A phenylalanine, set among acidic residues on a helix, marks the site where an antibody Fv is modelled against a DUF6572 domain-containing protein from Gammaproteobacteria. None of the structures or effects described here comes from experiment; all are computed predictions.

Target sequence: MSIEQIEVIDAIGIDKETNEVVLTISDHLPWDDEHMFLLQDKLNTYLEFIESEQLNDVYPEALNRSVRINITCAYELSEFAFEFVQNVKNLGVNLTYDVLKS

Starting Fv: VH: QVQLQESGPGLVAPSQSLSITCTVSGFFRLLEILNWVRQPPGKGLEWLGMIFIGDKTYYNSALKSRLSISKDNSKSQVFLKMNSLHTDDTARYYCARLRRYRLDYWGQGTTVTVSS VL: DIVLTQSPASLSASVGETVTITCRASGNFDNKLAWYQQKQGKSPQLLVYYASNLADGVPSRFSGSGSGTQYSLKINSLQPDDFGSYYCQHSEYTSSTFGGGTKLEIK

Modelled complex:
């Protein structure tokens, strides 16, 4: 699944180094205005999943762990996308991204 | 639970400017895409514009030259400004949340009358 | 810009009847169409999204259908509480458009 399925959690796992539950957004799109809109809707789906009982019900290993959202990007972030991520972090959301090479 | 509440001036003279505030409460992360919609008395709904996080805005093309939408995240507020008012701008003004291609929460609306 | 044409503009029907309201679009937008109900003096409320999905709490006597440029809202077994105005809406991430509305009056 990917960012285009805005109602879906793409992946859940544990980061062994940080002991966090990581919810991954698979982001294959070039950065443009449509993409930013999809990303905001996708993030809201993730935040609702985290803030409800759904995460703990679906993934019991999340209990008593910090939760992080990670965006795995196919493309380097545009300036607007970078500012978006910083704004979301400033609201207190534990958000990271990485950019896949090749 | 998200709550949206509009506040505005009530009565405004023609040629002046309108300023309306939408206060967002009950959700502290402020990842909302807020829309402004108006409804003249006895008439239909008219979309005015929206604001995206990072202050990107989009407007109804017919009204674009007179509209400005902005926000203050520290106050959880979104603002609508409309310049060069006409009596035809008399309407109830709503803010509404856009989520996944639908407006799922609406404020109560605030009535603005443009009259001498 | 998409234009949405609703018909009829107004409609009178009796309790228990079935009514259909239509919304015709000037272009195709991948079924990103919503329907709203607005009762007298109240804010609009979401009824249908993605053309055919009922919003939470909406009675099953409401149904949406359509694709491409033609969409419909059907109300089976009309109840007194269904009195009001109905709007279709197309929403993209950079623009939004409402239909002209349909006023439903109960006889």

Numbering is sequential along each chain. The prefixes H: and L: mark the antibody's heavy and light chains, and unprefixed residues belong to the target. The phenylalanine, F37, shares its helical face with Q40, D41, N44 and E48, while F80, F84 and L91 offer nonpolar surface nearby. Each design is made from, and compared with, the best so far, called the incumbent.

The first design combines H:R29H and H:R99S. H:R29 lies against L47 and V93 and forms a salt bridge with E51, while H:R99 touches N44 and pairs with E48. The substitutions are predicted to be harmless, and the starting Fv remains the incumbent. The histidine finds no lasting partner and the serine only grazes D41 and N44, so both salt bridges appear dispensable here.

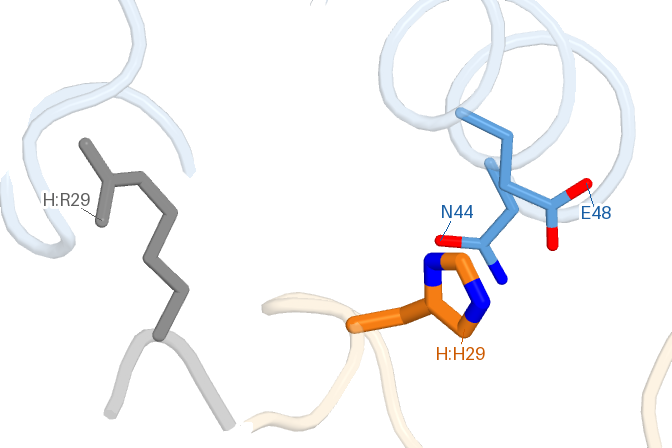
H:R29H with N44 and E48, the old binder overlaid on the new pose; old side chains are gray, new ones orange and target residues blue. Here and below, any dashes link polar atoms that lie close in one sampled model; only those that persist from model to model count as bonds in the text.

Next, H:K56E replaces a lysine that pairs with D33 and touches F80, and L:Y93I replaces a tyrosine resting on E34 and F37. The predicted effect is negative. The isoleucine keeps the tyrosine's partners, but the salt bridge disappears, as does a hydrogen bond from H:Y58 to D33. Placing a glutamate near an aspartate is the likelier cause.

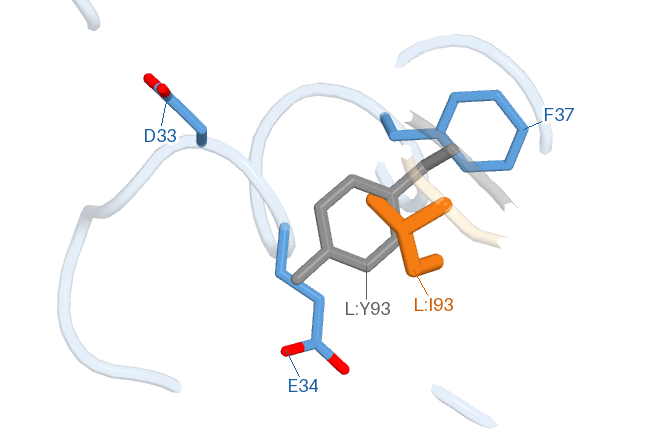
L:Y93I with D33, E34 and F37.

H:L31I is paired with H:R100N. H:L31 hydrogen-bonds through its backbone to Q40 and N44 and touches N44 and L47. H:R100 contacts I6, E7 and D41, with a backbone hydrogen bond to D41, a hydrogen bond to T45 and a salt bridge to E48. The modelled interaction is about as strong as before, and the incumbent stays. Both new residues keep the backbone bonds, which may matter more than the lost side-chain contacts.

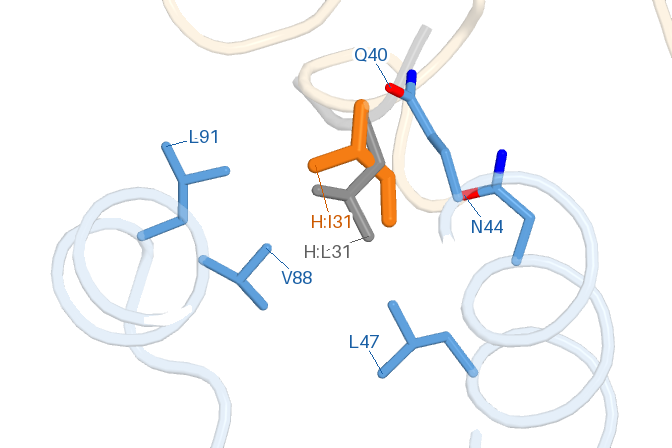
H:L31I with Q40, N44, L47, V88 and L91.

In CDR-H2, H:F52L and H:I53L alter neighbours. The phenylalanine spans M36, F37, Q40, F80 and F84, and the isoleucine meets Q40, F84 and N87. The result is a large predicted gain, and this design becomes the incumbent. H:L52 touches only F37 and Q40, but H:L53 adds V88 and a backbone hydrogen bond to Q40, and H:I33 now reaches D41. The leucines may let the loop seat better, though their contributions cannot be separated.

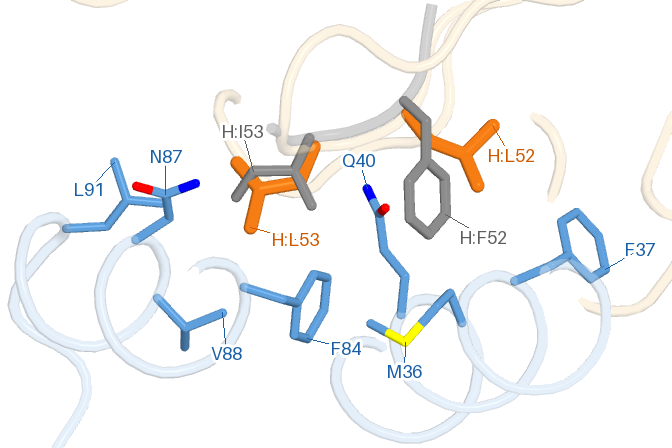
H:F52L and H:I53L with M36, F37, Q40, F84, N87, V88 and L91.

Two arginines enter with H:L31R and L:Y50R. The leucine supplies backbone bonds to Q40 and N44, and the tyrosine lies against E7 and hydrogen-bonds to it. This pair is expected to hurt badly. H:R31 keeps its backbone bonds and gains a salt bridge to E51, but L:R50 scarcely reaches E7, and H:F28, H:I33 and H:L53 lose contact with L47, D41 and N87, respectively. Complementary charge apparently cannot make up for disturbed packing.

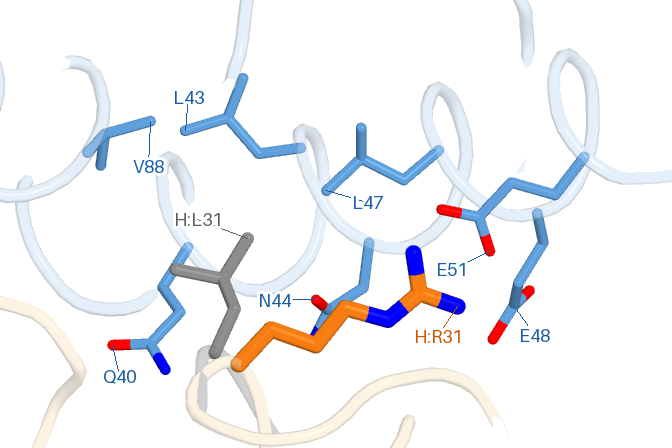
H:L31R with Q40, L43, N44, L47, E48, E51 and V88.

H:L30P and H:R100P put prolines in place of a leucine touching L91 and the arginine that engages I6, E7, D41, T45 and E48. The predicted effect is neutral, so neither is kept. H:P30 still meets L91, and H:P100 lies against I6, E7 and D41 without the arginine's polar bonds. H:R99 picks up bonds to D41 and T45, which plausibly compensates.

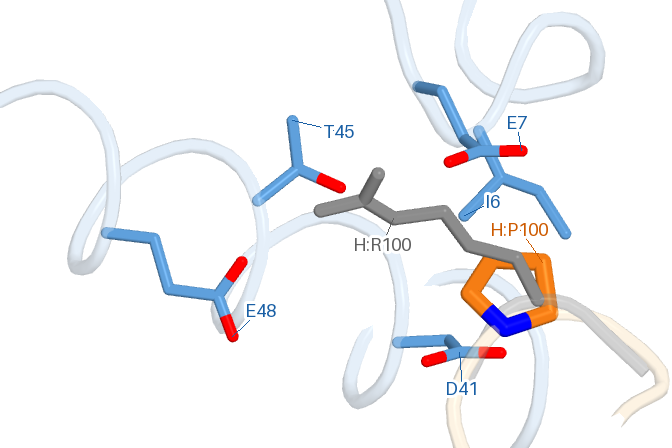
H:R100P with I6, E7, D41, T45 and E48.

The next design carries H:L30I, at the L91 contact, and H:I33G, which removes a side chain lying across F37, Q40 and D41. The modelled interaction gets much weaker. Both new residues are nearly out of contact, and the CDR-H2 leucines lose packing against Q40, N87 and V88. Since position H:30 tolerated proline, the likelier cause is the gap that glycine leaves at the centre of the interface.

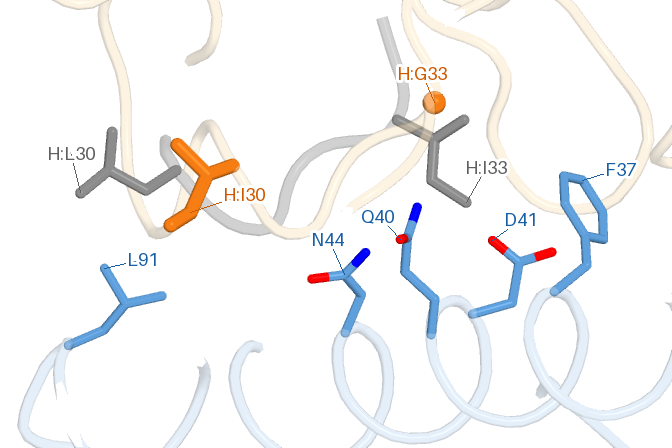
H:L30I and H:I33G with F37, Q40, D41, N44 and L91.

H:Y58N and H:Y101F replace two tyrosines, the first now only brushing D33, the second resting on I6 and F37. A predicted loss follows. H:N58 reaches F37, but H:F101 retains only I6, and H:L98 also leaves F37. Poorer coverage of that ring may contribute, although new contacts elsewhere leave the explanation uncertain.

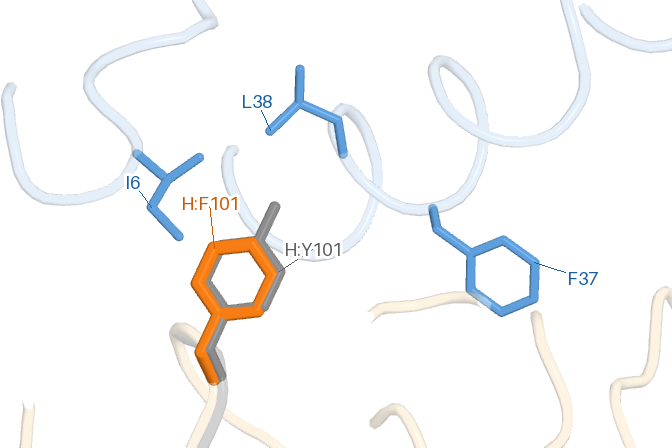
H:Y101F with I6, F37 and L38.

H:L30R changes the leucine beside L91, while H:L53F changes the one that touches F84, N87 and V88 and bonds to Q40 through its backbone. The combination is predicted to be harmful. The pose shifts: H:R30 moves to L47 and pairs with E51, and H:F53 reaches L91 but lacks the backbone bond. The larger side chains may displace the loops, at a cost that new salt bridges do not repay.

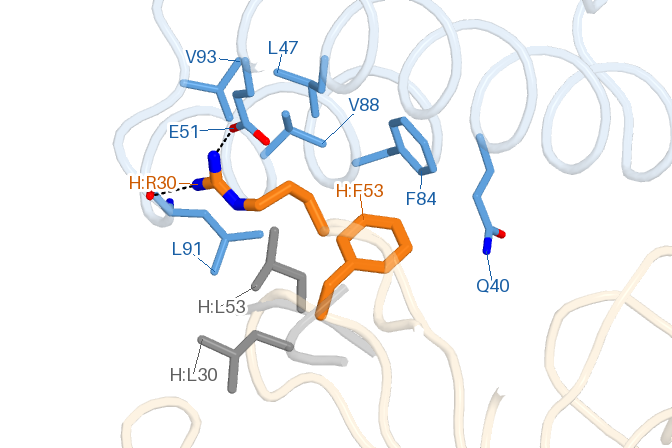
H:L30R and H:L53F with Q40, L47, E51, F84, V88, L91 and V93, the old binder overlaid on the new pose.

H:E32D shortens a glutamate at the fringe of Q40 and N44, and H:I33D puts an acid in place of the isoleucine on F37, Q40 and D41. The predicted effect is strongly negative. H:D32 remains marginal. H:D33 hydrogen-bonds to Q40 but gives up the packing, and H:L53 loses its backbone bond. A carboxylate probably fits poorly between an aromatic ring and the acidic D41.

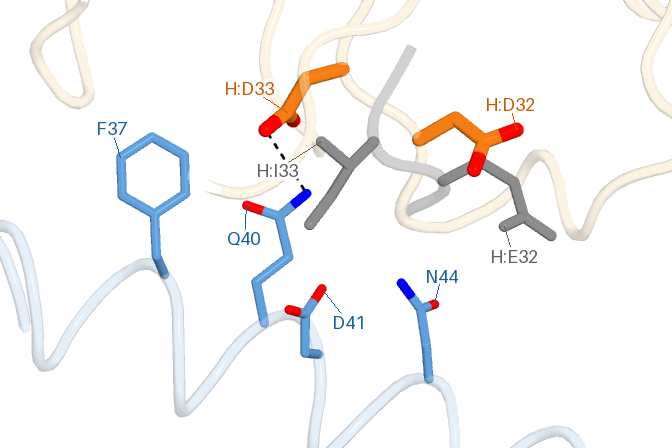
H:E32D and H:I33D with F37, Q40, D41 and N44.

With H:F27N and H:L52K, polar residues replace a phenylalanine touching E51 and the leucine on F37 and Q40. The predicted loss is large. The asparagine has no stable contact, the lysine hardly engages, and the H:L53 bond to Q40 again disappears. A charge probably suits this nonpolar contact badly, though the missing phenylalanine may share the blame.

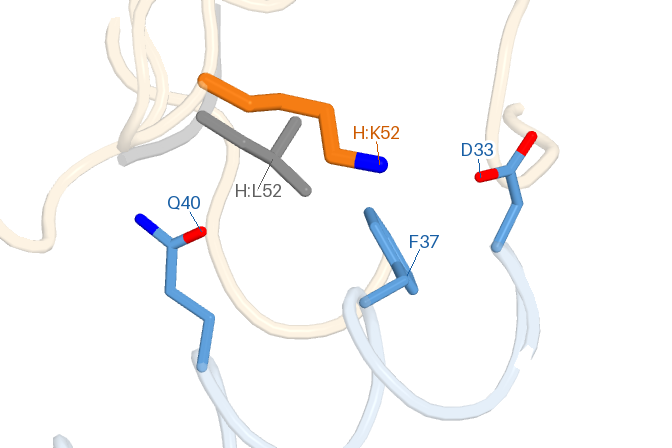
H:L52K with D33, F37 and Q40.

H:R100A and H:Y101G trim CDR-H3, removing the arginine side chain that reaches T45 and E48 and the ring that covers I6 and F37. The modelled interaction gets stronger, making this the new incumbent. H:A100 keeps I6, E7 and the backbone bond to D41, while H:G101 only skims D41 and L:Y50 lets go of E7. The contacts do not explain the gain; less crowding or a more flexible loop might.

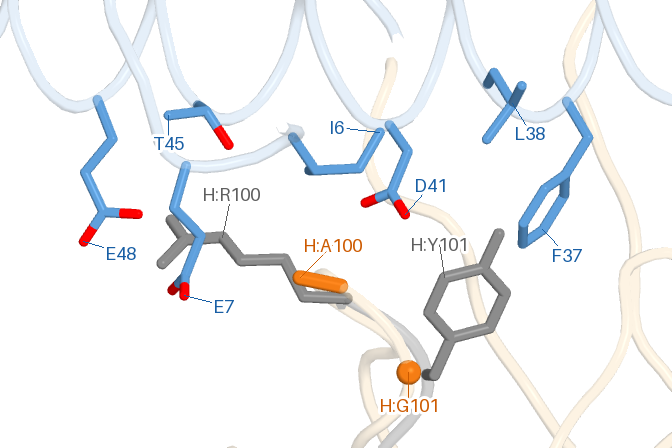
H:R100A and H:Y101G with I6, E7, F37, L38, D41, T45 and E48.

H:E32L alters the glutamate loosely adjoining Q40 and N44, and H:R99N the arginine that touches N44 and pairs with E48. Together they are expected to hurt greatly. H:L32 gains a backbone bond to Q40, but H:N99 makes little contact and H:L31 loses its packing against N44. Serine was tolerated at H:99 while H:R100 could still pair with E48, so losing both arginines may be the problem. A cost from the leucine cannot be excluded.

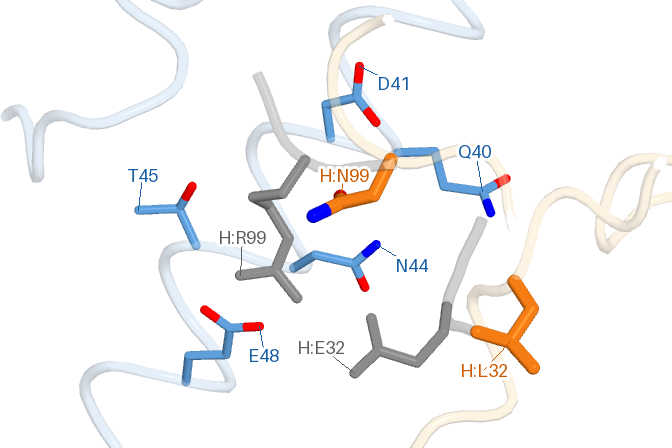
H:E32L and H:R99N with Q40, D41, N44, T45 and E48.

H:Y58F removes the hydroxyl from a tyrosine at the edge of D33, and L:Y93S removes a ring spanning D33, E34 and F37. No clear change is predicted, and the incumbent stands. H:F58 settles against D33, while L:S93 keeps only E34. The light-chain ring seems dispensable, which supports attributing the earlier loss with L:Y93I to its partner, H:K56E.

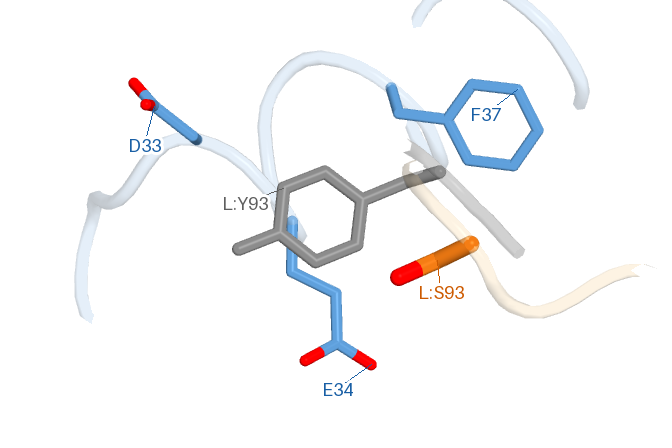
L:Y93S with D33, E34 and F37.

H:E32Y and H:G54L enlarge two residues with little contact, the glutamate near Q40 and N44 and the glycine near N87. They are predicted to be helpful, and the design takes over as incumbent. H:Y32 stays peripheral, whereas H:L54 nestles against F80, E83, F84 and N87, and H:R99 gains bonds to D41. Covering the two phenylalanines is the likeliest benefit, though removing a negative charge near an acidic surface could also help.

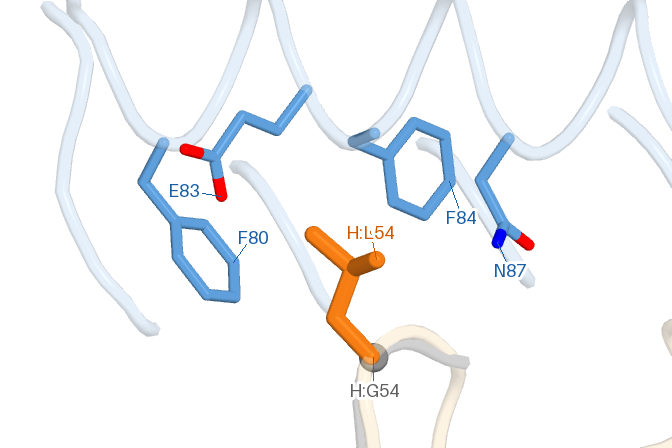
H:G54L with F80, E83, F84 and N87.

This design is the best overall, with a confidently modelled interface and a large predicted gain over the start. It carries H:E32Y, H:F52L, H:I53L, H:G54L, H:R100A and H:Y101G.

Final Fv: VH: QVQLQESGPGLVAPSQSLSITCTVSGFFRLLYILNWVRQPPGKGLEWLGMILLLDKTYYNSALKSRLSISKDNSKSQVFLKMNSLHTDDTARYYCARLRAGRLDYWGQGTTVTVSS VL: DIVLTQSPASLSASVGETVTITCRASGNFDNKLAWYQQKQGKSPQLLVYYASNLADGVPSRFSGSGSGTQYSLKINSLQPDDFGSYYCQHSEYTSSTFGGGTKLEIK

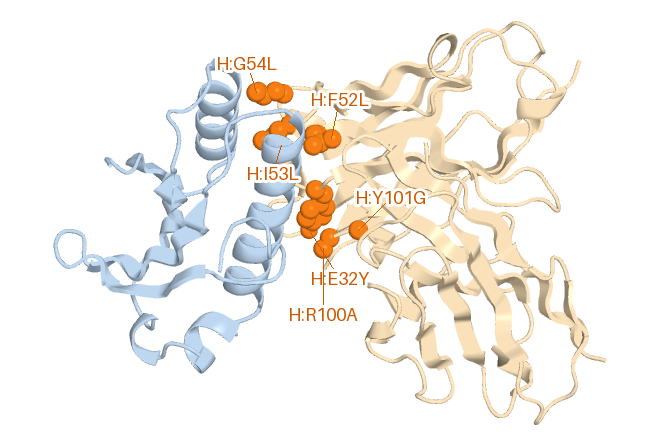
The final complex, with the target pale blue, the binder pale orange and side chains that differ from the start as orange spheres.

The predictions favor an aliphatic core on this target: H:I33 and H:L52 against F37 and Q40, and leucines at H:53 and H:54 against the helix bearing F80, F84 and N87. Backbone hydrogen bonds hold this core in register, from H:31 to Q40 and N44, from H:53 to Q40 and from H:100 to D41. Around it, the favored design places positive charges beside acids: H:K56 at D33, H:R99 at D41 and E48, H:R97 at E48 and H:R102 at E7. Small residues suffice at H:100 and H:101.

Because substitutions came in pairs, the cautions are inferences. The predictions argue against glycine or an acid at H:33, lysine at H:52, an aromatic ring at H:53, an acid facing D33, and losing the arginines at both H:99 and H:100. They also give no reason to pursue a salt bridge to E51 at the expense of the packing and backbone bonds around Q40.